The binder covered a largely helical face of a carrier domain-containing protein from an archaeon, where methionine, isoleucine, valine and leucine side chains lie among acidic residues and adjoining loops. All structures and binding effects described here were computed, and none was measured.

Target sequence: MTIEEKVKSIIAFLLDIEESKIKLSDNLIDTLDFDSMDIVEFMMRLEEEFNIVEEEFNIEILDLDFYRIITVKDVINYIEKNNETS

Starting three-helix minibinder: PSLPQLAAMFNLQATVAAYSIFKKGVVTREQLMTFLKYADILYNKYKRTGSMEARNDLREFAMSLLAIRAEPDKEKAQEKGRELAEKAKKAMQ

Each mutant carried two changes to the binder and was compared with the best design so far, initially the starting sequence. Residues belong to the binder unless assigned to the target.

With V16→T + L36→I, binding was expected to decrease. V16 on helix 1 had rested against target M43, N58, I61 and L62, and L36 on helix 2 against target S36, M37 and V40. The mutant could not be placed reliably, so its contacts were unknown.

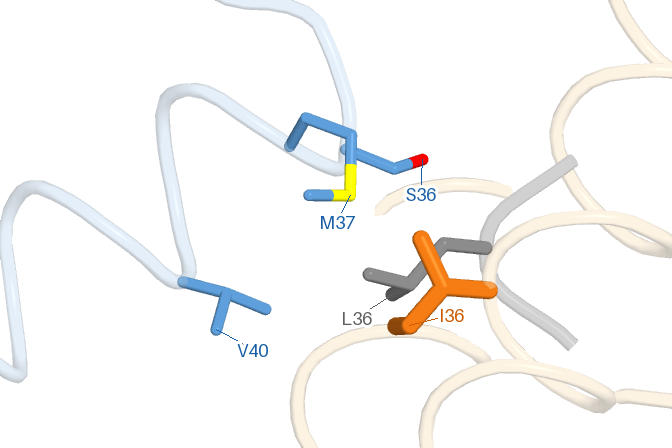
L36→I near target S36, M37 and V40, with the old side chain gray, the new one orange and target residues blue. The close-ups each come from a single predicted structure, whose polar contacts are dashed; only those that persist from model to model count as bonds in the text.

L12→E + R69→A disfavored predicted binding and gave no dependable complex. L12 had lain against target I29, I39 and I61, where burying a carboxylate would probably be costly. On helix 3, alanine could not replace the salt bridge from R69 to target E55.

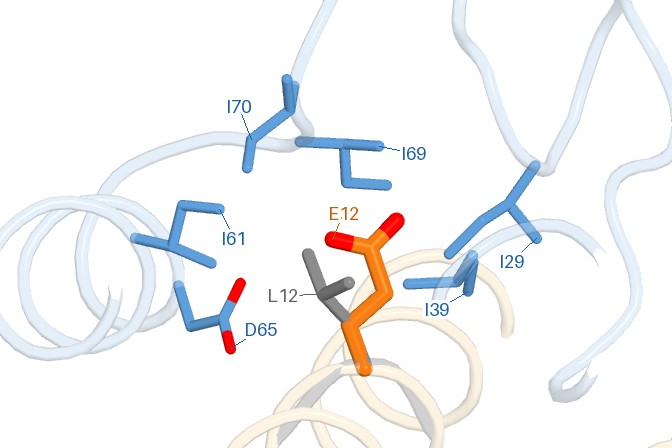
L12→E, laid onto the earlier design's pose, near target I29, I39 and I61.

What A8→P + M33→F did was reduce modelled binding. A8 had touched target I29 and M33 target M37, but the mutant's position was uncertain. Proline lacks a backbone NH and may have disturbed helix 1.

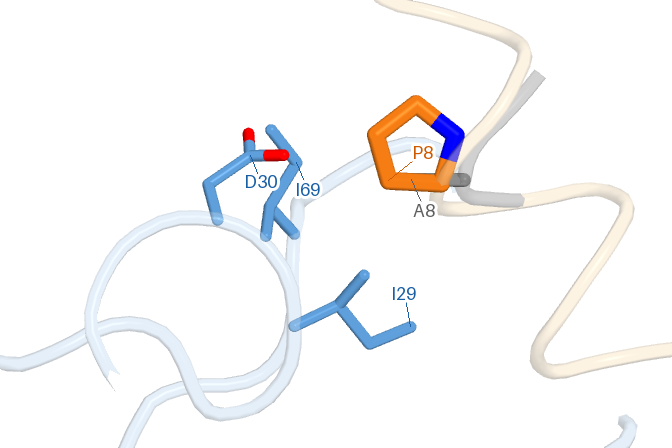
A8→P near target I29, D30 and I69.

For L36→K + R69→Q, predicted binding went down, again without a trustworthy pose. Lysine put a charge where leucine had met target M37 and V40, and glutamine removed the charge paired with target E55. Either could have contributed.

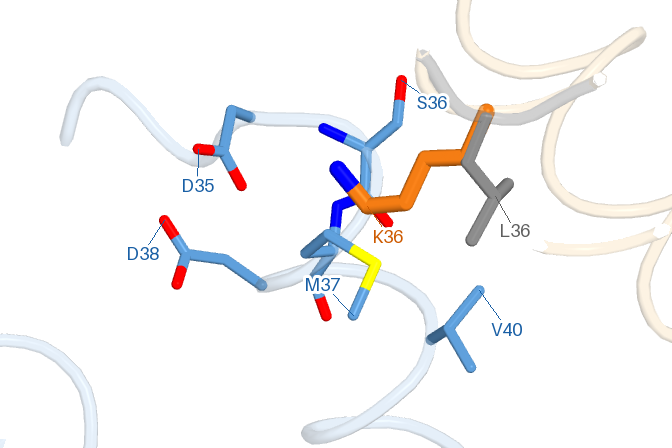
L36→K, laid onto the earlier design's pose, near target S36, M37 and V40.

L12→Q + K23→I seemed to make little difference to computed binding. Q12 kept target I29, traded target I39 and I61 for I69 and I70, and hydrogen-bonded to the target I70 backbone, perhaps offsetting the lost packing. I23 touched target E54, as lysine had. Neither change was kept.

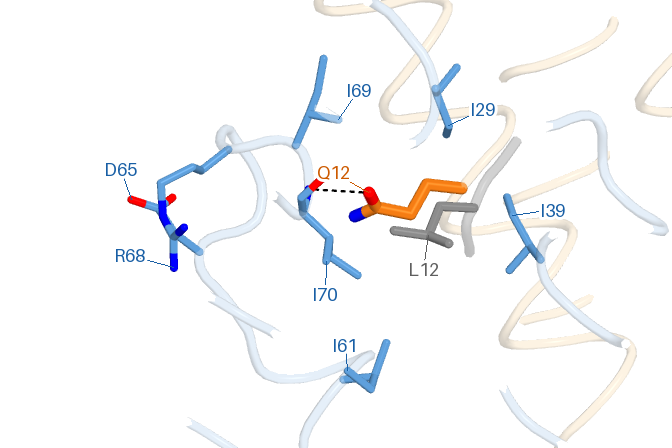
L12→Q near target I29, I39, I61, I69 and I70.

The model indicated that D40→Y + R69→F weakened the interface. The pair removed both a possible repulsion, between D40 and target D35, and the salt bridge to target E55. No convincing pose emerged to separate the effects.

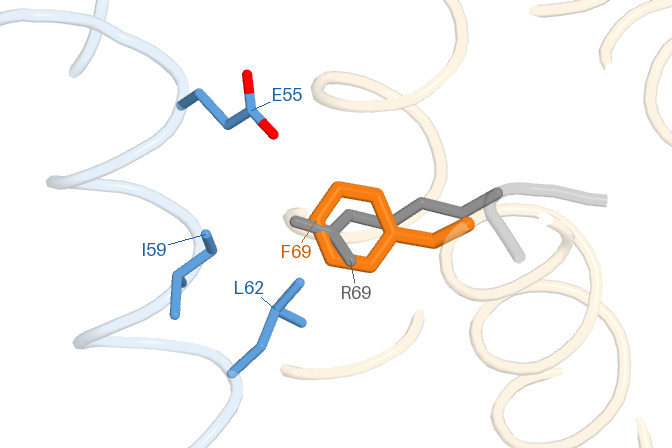
R69→F near target E55, I59 and L62.

With N11→F + R48→E, binding was expected to increase greatly. N11 on helix 1 had hydrogen-bonded to target S36, whereas F11 spread across target I29, D35, S36 and I39. The hydrogen bond to target S36 from T15 gave way to one from the L36 backbone. Position 48 made no lasting contact in either form, so the ring's burial was the likelier cause, although it was not isolated. This became the best design so far.

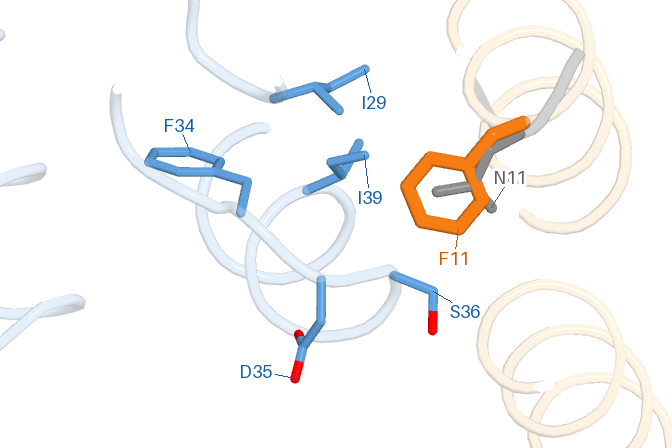
N11→F near target I29, D35, S36 and I39.

Y19→A + K37→W strongly disfavored predicted binding. Y19 on helix 1 had covered target V40, M43 and M44 and hydrogen-bonded to target E47, while alanine reached only V40. K37 had merely grazed target S36 and W37 found no stable partner, which pointed to the missing tyrosine.

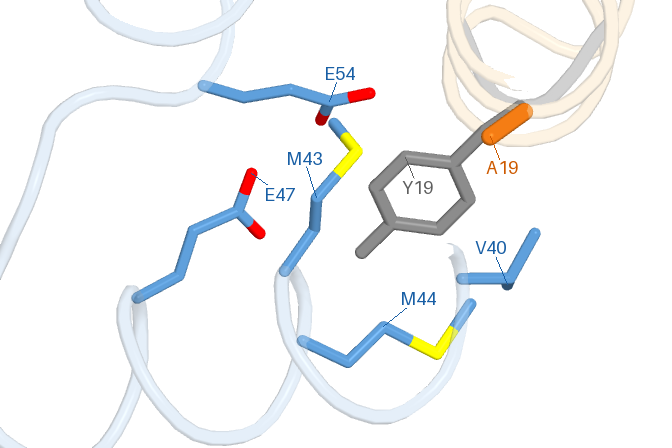
Y19→A near target V40, M43, M44 and E47.

The effect of F11→V + V16→F was a sharp reduction in modelled binding. Valine, presumably too short, lost the contacts that F11 had made. F16 kept target M43 and I61 but exchanged target L62 for I39, and Y43 lost a hydrogen bond to target D30.

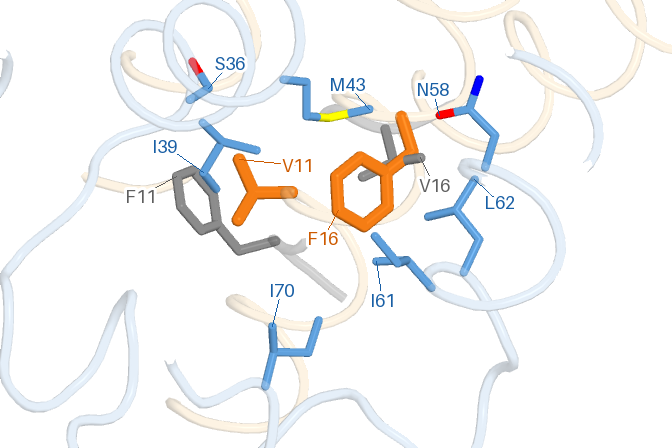
V16→F and F11→V near target I39, M43, I61 and L62.

For V16→S + K37→N, predicted binding fell steeply. Small, polar serine retained target M43 but let go of target I61 and L62, and N37 made no lasting contact. The binder shifted and L12 left target I29, suggesting that valine had helped seat helix 1.

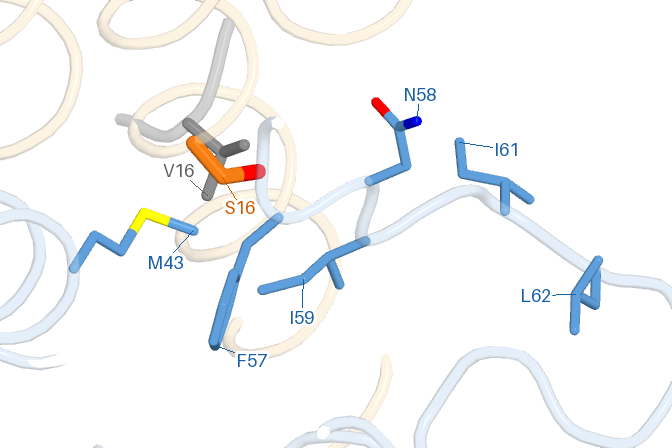
V16→S near target M43, I61 and L62.

Y19→A + L66→A seemed to hurt computed binding considerably. A19 again reached only target V40, and A66 on helix 3 lost the leucine's contact with target L62. K23 now touched target M44, apparently too little to replace the buried surface.

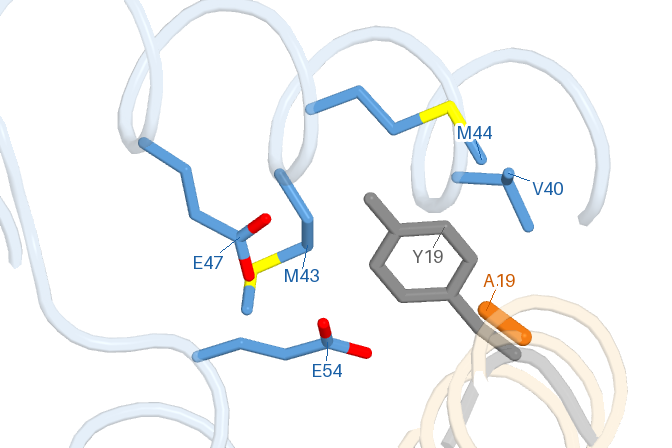
Y19→A near target V40, M43, M44 and E47.

According to the model, F10→Y + R55→Y strengthened the interface. Neither position, on helices 1 and 3 respectively, touched the target consistently before or after, so the contacts did not explain the result. Both changes were carried forward.

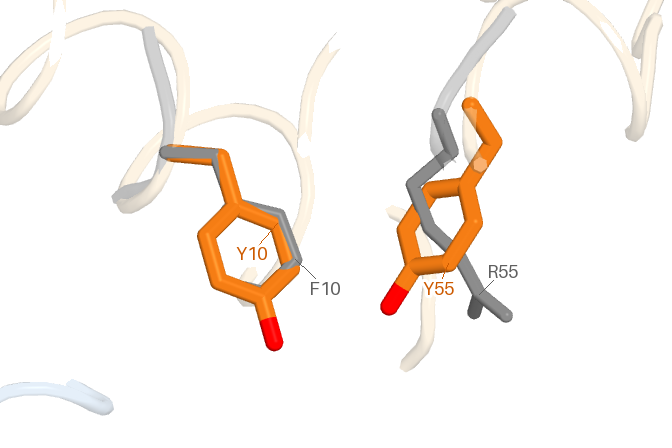
F10→Y and R55→Y, with no target residue close enough to be drawn.

With Y19→L + D40→K, binding was expected to decrease greatly. Leucine, like alanine, held only target V40, losing target M43, M44 and E47. K40 turned the like-charge pairing with target D35 into a salt bridge, but gave up the aspartate's hydrogen bonds to the side chain and backbone of target S36. An attractive charge pair was evidently not enough to offset these losses.

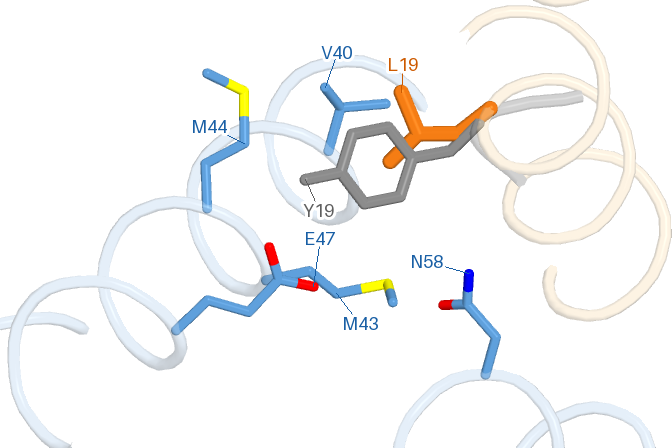
Y19→L near target V40, M43, M44 and E47.

Q5→E + V16→T disfavored predicted binding. E5 settled against target I69, which glutamine had only brushed. T16 kept target M43 and L62 but lost target N58 and I61, and L12 also left target I61. Threonine resembles valine in shape, so its hydroxyl may have suited this nonpolar patch poorly.

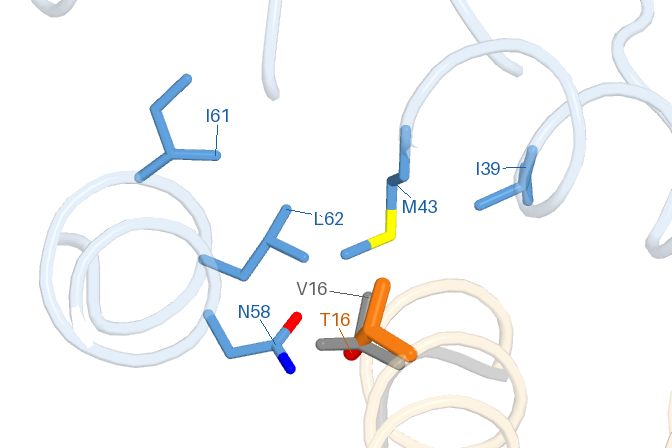
V16→T near target M43, N58, I61 and L62.

What L6→V + R69→F did was leave modelled binding about as it was. Position 6 moved from target Y67 to target F66. F69 lay against target L62 like the arginine, which had no salt bridge to lose in this background. Neither change was retained.

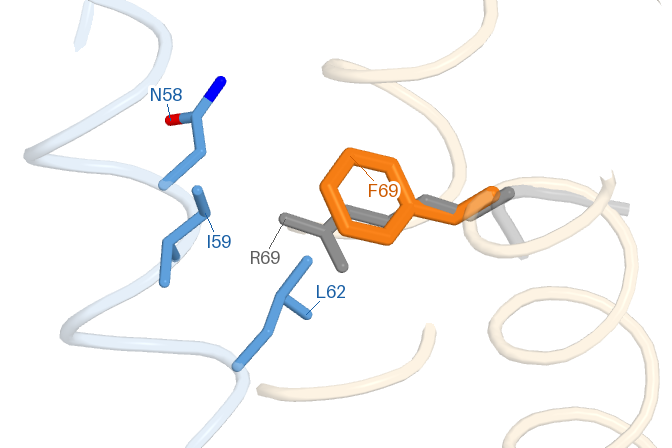
R69→F near target N58, I59 and L62.

For L36→F + Y43→W, predicted binding went up. On helix 2, F36 added target M37 to the leucine's contacts with target S36 and V40, though the backbone hydrogen bond was lost. W43 extended from target I29 to D30. Elsewhere, M9 reached target R68, A17 reached target L62 and R69 paired with target D63, while Y19 left target M43. The larger rings plausibly covered this surface more fully, and the mutant became the best design so far.

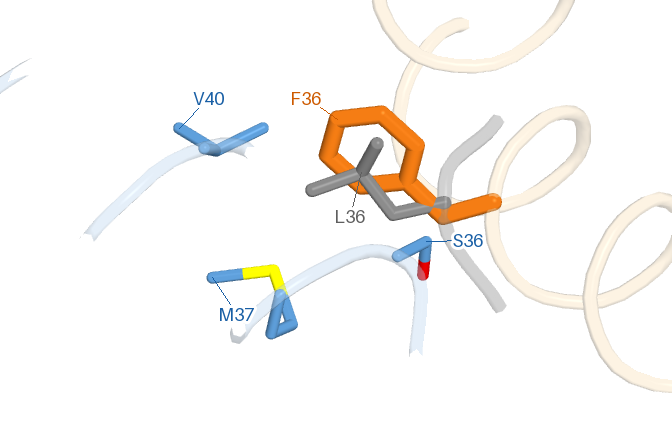
L36→F near target S36, M37 and V40.

W43→Y + R69→W seemed to have little net effect on computed binding. Tyrosine kept target I29 but not D30, whose backbone now accepted a hydrogen bond from K47. W69 gave up the salt bridge to target D63 and lay across target I59 and L62, so packing may have replaced charge pairing. The pair was not adopted.

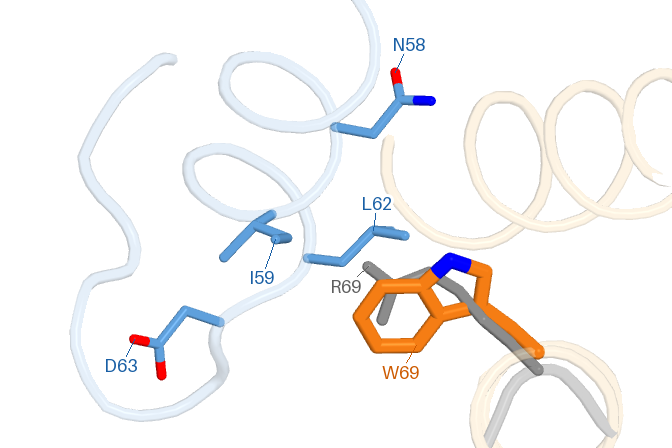
R69→W near target I59, L62 and D63.

The model indicated that F11→M + Q13→N greatly weakened the interface. M11 touched the same target residues as phenylalanine, while position 13 moved from target L62 to I61. The binder shifted, and L12 lost target I29, I61 and I70. Either the flexible methionine or the shorter amide may have unseated helix 1.

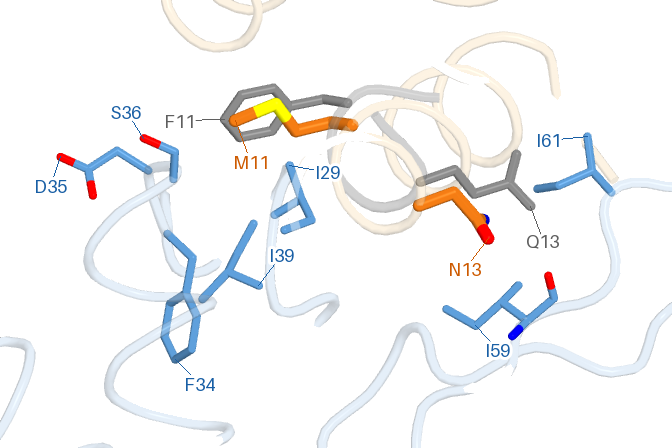
F11→M and Q13→N near target I29, S36, I39 and I61.

The best design overall combined N11→F + R48→E, F10→Y + R55→Y and L36→F + Y43→W. It was predicted to bind far better than the start, with a confidently modelled interface.

Final sequence: PSLPQLAAMYFLQATVAAYSIFKKGVVTREQLMTFFKYADILWNKYKETGSMEAYNDLREFAMSLLAIRAEPDKEKAQEKGRELAEKAKKAMQ

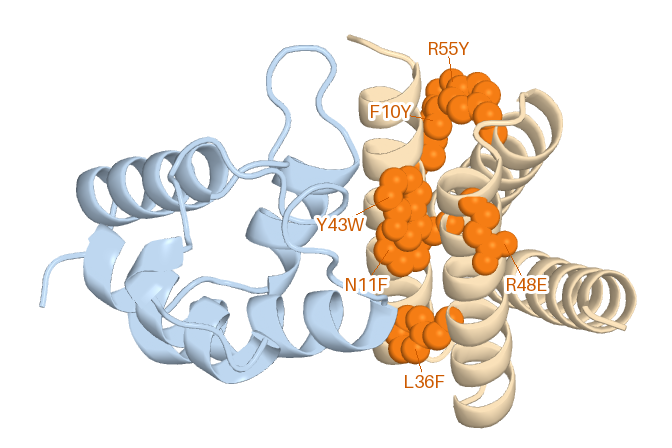
The final complex, with the target pale blue, the binder pale orange and side chains that differ from the start as orange spheres.

Because changes came in pairs, preferences at single positions remained inferences. The predictions favored a mostly nonpolar helix 1 face, with phenylalanine at 11 over target I29, S36 and I39, and valine at 16 against target M43, I61 and L62. Leucine at 12 sat between them, although glutamine was tolerated. Tyrosine was favored at 19, even though only its contact with target V40 persisted in the final model.

On helix 2, the predictions favored phenylalanine at 36 over target M37 and V40, tryptophan or tyrosine at 43 beside target I29, and aspartate at 40 hydrogen-bonding to target S36. On helix 3, L66 covered target L62, and position 69 accepted arginine or an aromatic ring in the later designs. The predictions argued against smaller side chains at 11 and 19, polar or bulky ones at 16, charges at 12 and 36, and proline at 8.